# Side-chain swaps in a minibinder against a cupin domain protein

The target is a cupin domain-containing protein from Bacteroidota, possibly just one domain of it. Its binding site is largely helical, with some strand and loop residues, and mixes hydrophobic patches with acidic side chains.

Target sequence: MKDIDQYINSGILELYVLGMTTDEEAKEISMLSTSNVKIKNEIDTIAAVLKVDAENKIPELSITIKPFIMATIDYIERLTNGEVSTFPPLLNKQSEPIDFVQWLNSPNIILPIDADPIYAKIIGFTPEVTTFVTWLKDGAPFEIHDNEFESFLIIEGSCDIKIGETVHSLVAGNYLTIPLYLGHSVKTTSSIPCKIIVQRVAA

The binder has 85 residues and four helices.

Starting design: NSEDIEAILSFLFNQLGFLEILEVMKMAYKSYLRGGDSDQFLEFVDIMKRIVDRMAGEFSDEVLKVARRVLRGLENAAKKRKRQQ

All structures and binding effects described here are computed, and only experiments could confirm them.

## Mutant 1: M27Q

The binder is modified through M27Q, and its predicted affinity rises. In binder helix 2, Met27 lies against target Ile69, Met70 and Ile73. Glutamine keeps only Met70, while binder Glu20 and Glu23 gain contacts with target Ile65 and Ile69, respectively. The polar side chain may let the helix settle more favorably. The swap is carried forward.

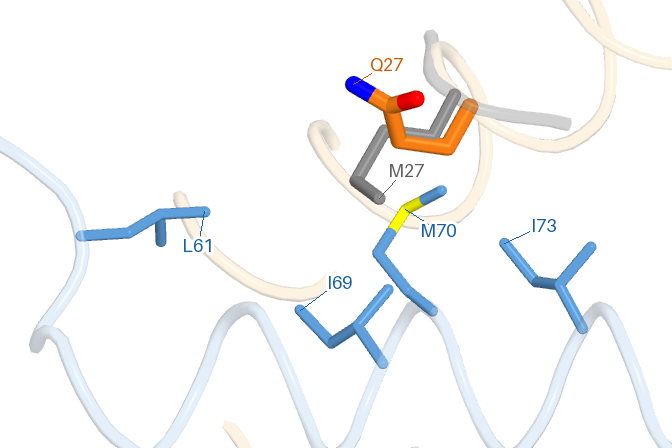
M27Q near target Ile69, Met70 and Ile73, with the old side chain gray, the new one orange and target residues blue. These views use one predicted model apiece and draw its polar contacts as dashes; the discussion ignores those that don't recur across predictions.

## Mutant 2: F44I

For F44I, the predicted call is better. Binder Phe44, in helix 3, rests on target Ile76, whereas isoleucine only grazes Ile76 and Thr80. Binder Gln40 also stops packing against target Thr80. These reduced contacts do not explain the gain. The swap is kept alongside M27Q.

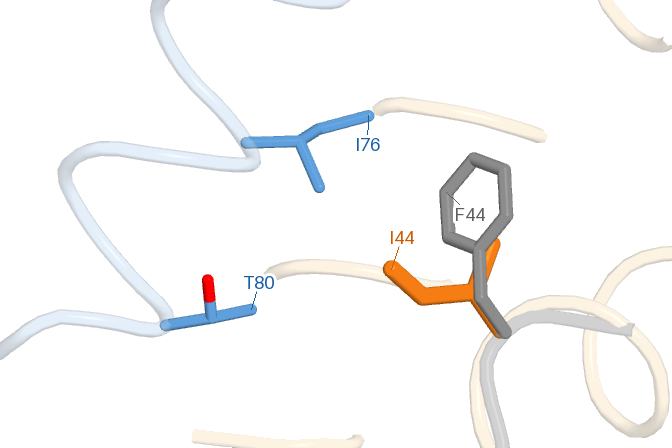
F44I beside target Ile76 and Thr80.

## Mutant 3: D4E, S31R, Q85R

The D4E, S31R, Q85R mutant, set against the best design so far, is predicted to bind about equally well. In binder helix 1, Asp4 only brushes target Ser85, while Glu4 hydrogen-bonds to it and meets Leu79. In helix 2, Arg31 replaces serine's hydrogen bond to target Glu77 with salt bridges to Asp74 and Glu77. Binder position 85 makes no lasting contact either way. None of the swaps is kept.

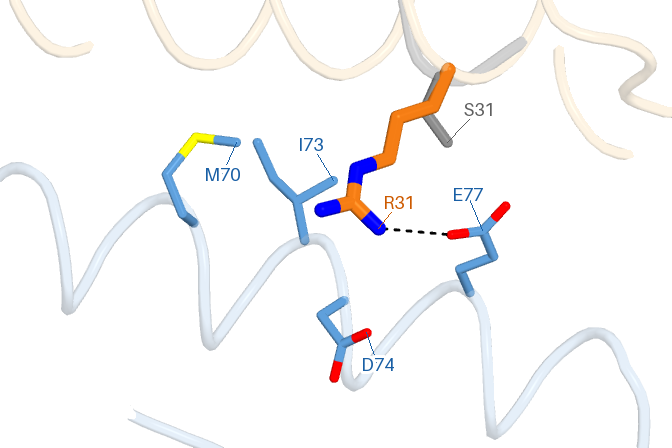
S31R near target Met70, Ile73, Asp74 and Glu77.

## Mutant 4: L12F, L19G, Q27Y

With L12F, L19G and Q27Y, the binder's predicted affinity falls. In helix 1, Phe12 keeps leucine's contacts with target Phe68 and Thr72 and adds Phe125. In helix 2, Gly19 trades a slight touch on target Leu50 for a backbone hydrogen bond to Asp53, and Tyr27 adds target Ile69, which binder Leu16 loses. Aromatic crowding or a helix loosened by glycine could be responsible. All three are dropped.

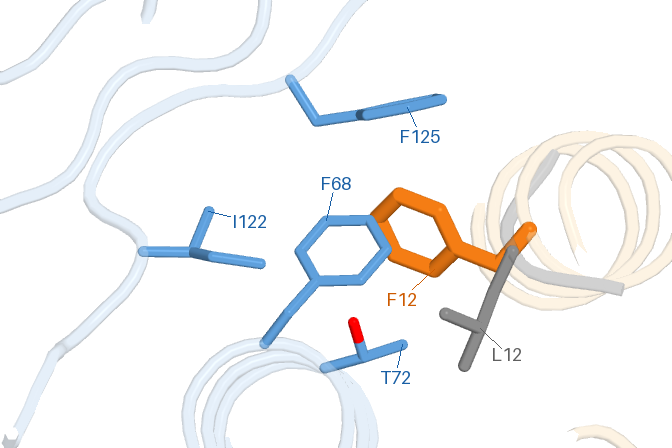
L12F among target Phe68, Thr72, Ile122 and Phe125.

## Mutant 5: I5S, K26F, R69E

For I5S, K26F and R69E, the computed call is far worse. Beforehand, binder Ile5 touches target Ile76 and Thr80, and binder Lys26 meets target Met20 and hydrogen-bonds to the Leu18 backbone. Arg69, in binder helix 4, forms salt bridges with target Glu14 and Glu42 and a hydrogen bond with Asn9. The mutant cannot be placed reliably and is discarded. Repulsion between the new glutamate and those acids is plausible, but that swap is not tested alone.

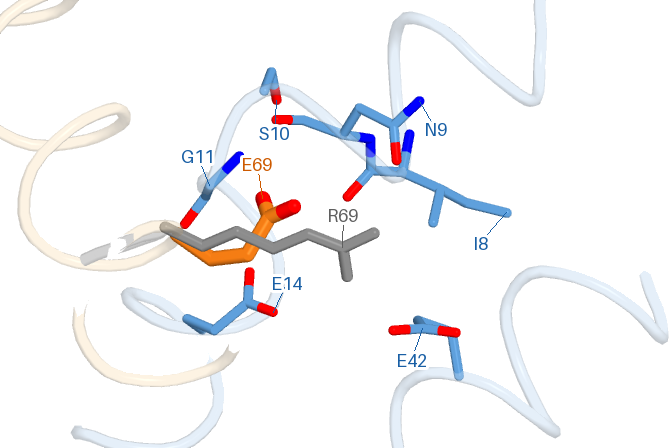
R69E, with the mutant laid onto the earlier design's pose, near target Asn9, Glu14 and Glu42.

## Mutant 6: S31R

The S31R mutant, compared with the best design so far, is modelled as an equivalent binder. Arginine again exchanges a hydrogen bond to target Glu77 for salt bridges with Asp74 and Glu77. The cost of desolvating and ordering a long charged side chain may cancel the attraction. Ser31 stays in the binder.

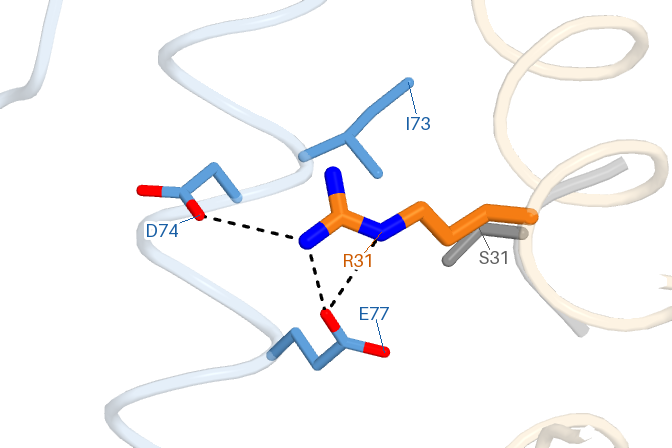
S31R beside target Ile73, Asp74 and Glu77.

## Mutant 7: V70R

The binder is altered through V70R, and its predicted affinity falls steeply. Val70, in binder helix 4, sits against target Glu14, and with arginine no reliable binding arrangement emerges. Despite the nearby acid, there is probably too little room for so long a side chain. Valine is retained.

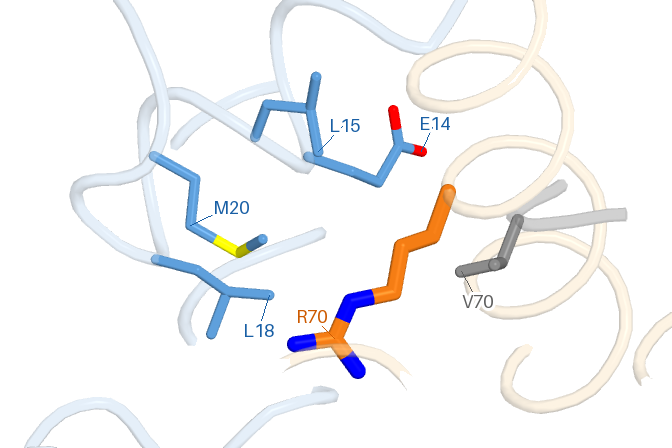
V70R near target Glu14, Leu15, Leu18 and Met20.

## Mutant 8: L9A, Q27I, Q40R

For L9A, Q27I and Q40R, the prediction is much weaker binding. Binder Ala9, in helix 1, still touches target Ile76, but position 27 moves from target Met70 to Lys66, and Arg40 loses glutamine's hydrogen bond to the target Thr80 backbone. Helix 1 gains some contacts, while binder Ile8, Leu22 and Ser31 lose theirs with target Ile76, Leu18 and Glu77, respectively. This suggests that the whole binder shifts, with no single swap identifiable as the cause. None is kept.

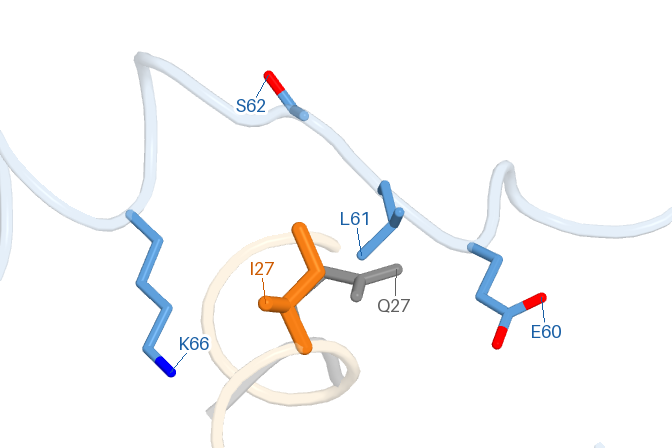
Q27I, with the old binder laid onto the new pose, near target Leu61, Ser62 and Lys66.

## Mutant 9: E62R

The E62R mutant is expected to bind about as well as the best design so far. In binder helix 4, both glutamate and arginine lean on target Val49, so charge seems to matter little here. The swap is left behind.

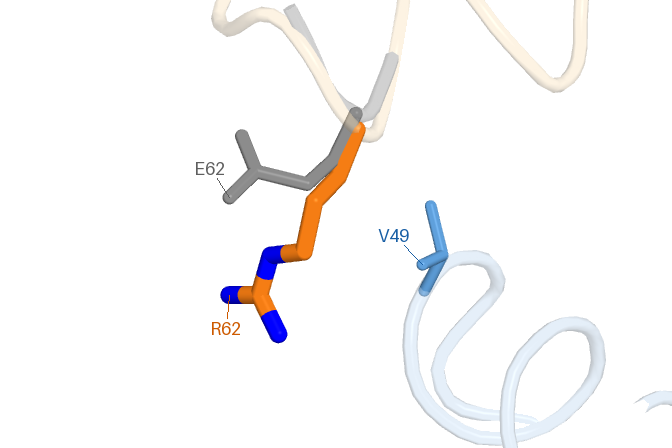
E62R beside target Val49.

## Mutant 10: L9F, L12H, E23Y

When the binder takes L9F, L12H and E23Y, its computed affinity falls. Phe9 keeps target Ile76, and Tyr23 adds target Lys66 to Leu61 and Ile69. Binder His12 keeps target Phe68 and loses Thr72, gaining Phe125 and a hydrogen bond to Thr130. Burying a polar ring in leucine's place may be costly, though the other swaps could contribute. All are dropped.

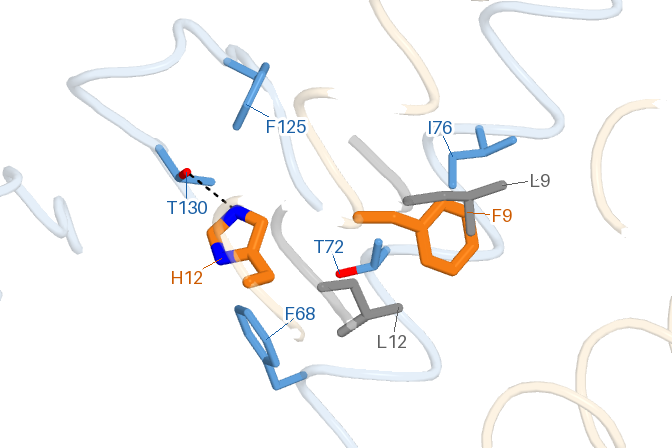
L12H and L9F among target Phe68, Thr72, Ile76, Phe125 and Thr130.

## Mutant 11: L12R

For L12R, the predicted call is far worse. Binder Leu12 contacts target Phe68 and Thr72, whereas arginine retains only Phe68. A charge is probably poorly accommodated on this largely nonpolar surface. Leucine stays.

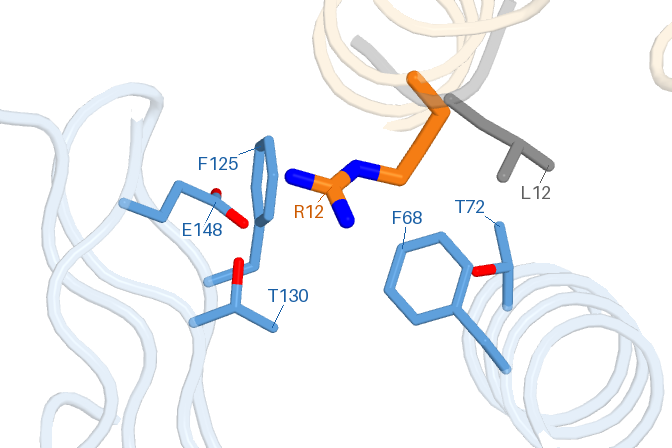
L12R near target Phe68, Thr72, Phe125 and Glu148.

## Mutant 12: D4L, F11H, Q27E

The D4L, F11H, Q27E mutant, set against the best design so far, is a stronger predicted binder. Leu4 replaces aspartate's glancing contact with target Ser85 by hydrophobic packing on Leu79. Also in binder helix 1, His11 keeps phenylalanine's contact with target Phe125 and adds a hydrogen bond to Glu148. Binder Glu27 stays on target Met70. Either new interaction could help, but their effects are not separated. All three swaps are carried forward.

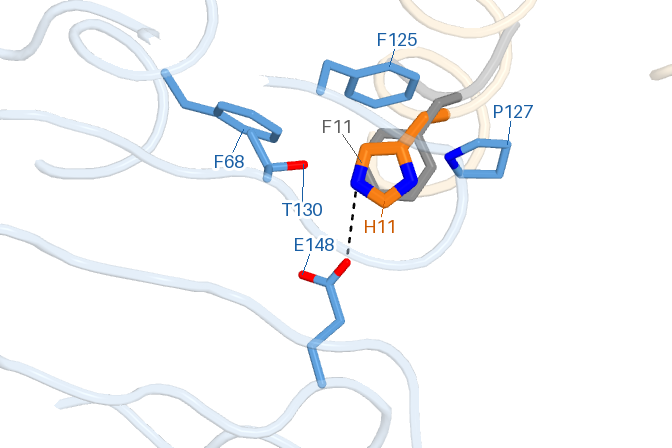
F11H near target Phe68, Phe125 and Glu148.

## Mutant 13: Q40I, I44Q, K80Q

With Q40I, I44Q and K80Q, predicted affinity holds steady. Binder Ile40 rests against target Thr80 instead of hydrogen-bonding to its backbone. Binder position 44 still only skims target Ile76 and Thr80, and binder position 80 loses a faint contact with target Glu25. These positions appear peripheral, and the swaps are not kept.

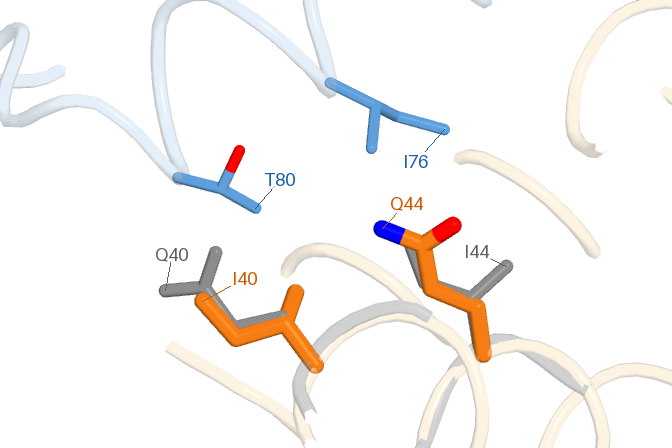
Q40I and I44Q beside target Ile76 and Thr80.

## Mutant 14: R72H

For R72H, the computed call is no real difference. In binder helix 4, either side chain lies against target Ser10, a contact that apparently does not require arginine. The design is unchanged.

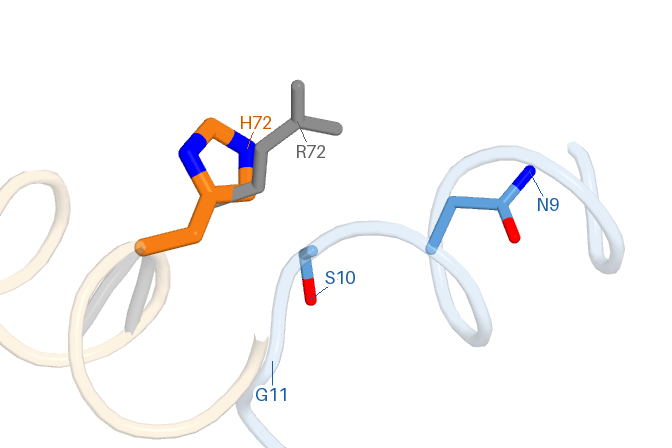
R72H near target Asn9, Ser10 and Gly11.

## Mutant 15: K26R, R34K, Q40E

The K26R, R34K, Q40E mutant roughly matches the best design so far in predicted binding. Binder Arg26 keeps target Met20 but loses the hydrogen bond to the Leu18 backbone. Binder Lys34 gives up arginine's salt bridge with target Glu77, and Glu40 loses the hydrogen bond to target Thr80. These polar links may be worth little in competition with water. No swap is kept.

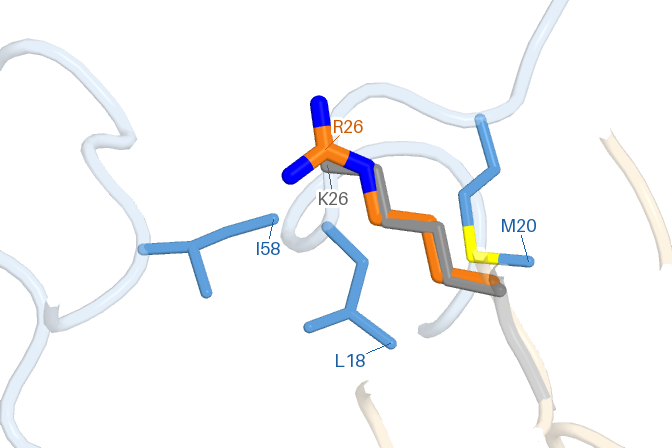
K26R near target Leu18, Met20 and Ile58.

## Mutant 16: N76Q

The binder is modified through N76Q, and its modelled affinity holds steady. Asn76, in binder helix 4, hydrogen-bonds to the backbone of target Ser10, while glutamine finds no stable partner. That bond seems dispensable, but the swap is not adopted.

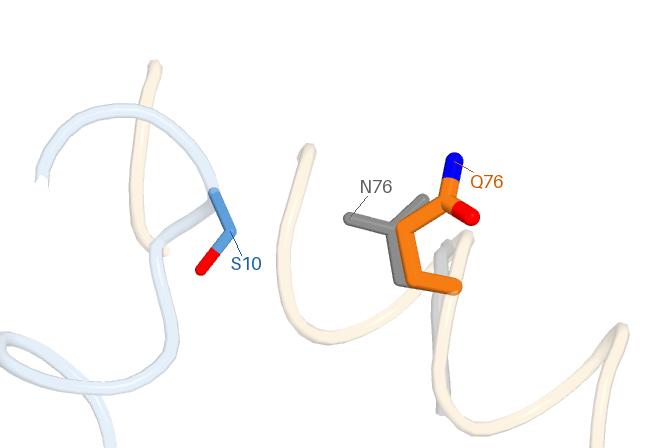
N76Q beside target Ser10.

## What this target wants from a binder

The best design overall is mutant 12, which differs from the start by D4L, F11H, M27E and F44I and is predicted to bind far better.

Final design: NSELIEAILSHLFNQLGFLEILEVMKEAYKSYLRGGDSDQFLEIVDIMKRIVDRMAGEFSDEVLKVARRVLRGLENAAKKRKRQQ

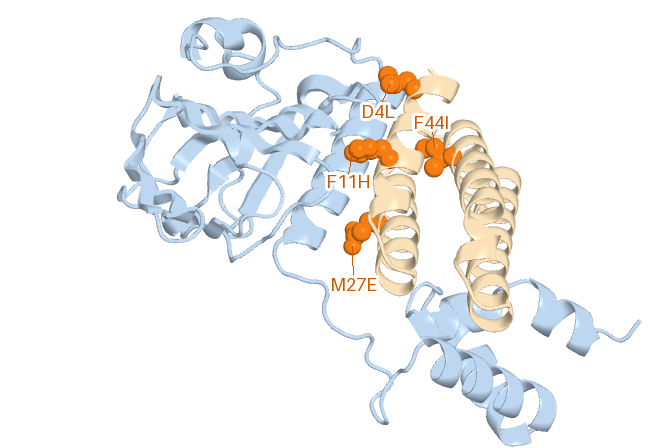
The final complex, with the target pale blue, the binder pale orange and side chains that differ from the start as orange spheres.

The predictions favor a hydrophobic face on binder helix 1, where Leu4, Ile5, Ile8, Leu9 and Leu12 cover the target helix from Phe68 to Leu79. Position 12 appears to need leucine: arginine is very costly alone, and phenylalanine and histidine each occur in poorer mutants. Binder His11, reaching target Phe125 and Glu148, is supported only as part of a group, as is Leu4.

On binder helix 4, the predictions favor compact Val70 and, less certainly, positive Arg69 facing target Glu14 and Glu42. Elsewhere in the binder, they favor glutamine over methionine at 27, with glutamate also accommodated, and something smaller than phenylalanine at 44. Binder positions 31, 62, 72 and 76 tolerate the swaps tried, and extra salt bridges at 31 bring no predicted gain. The changes to avoid are arginine at binder position 12 or 70 and, probably, a negative charge at 69.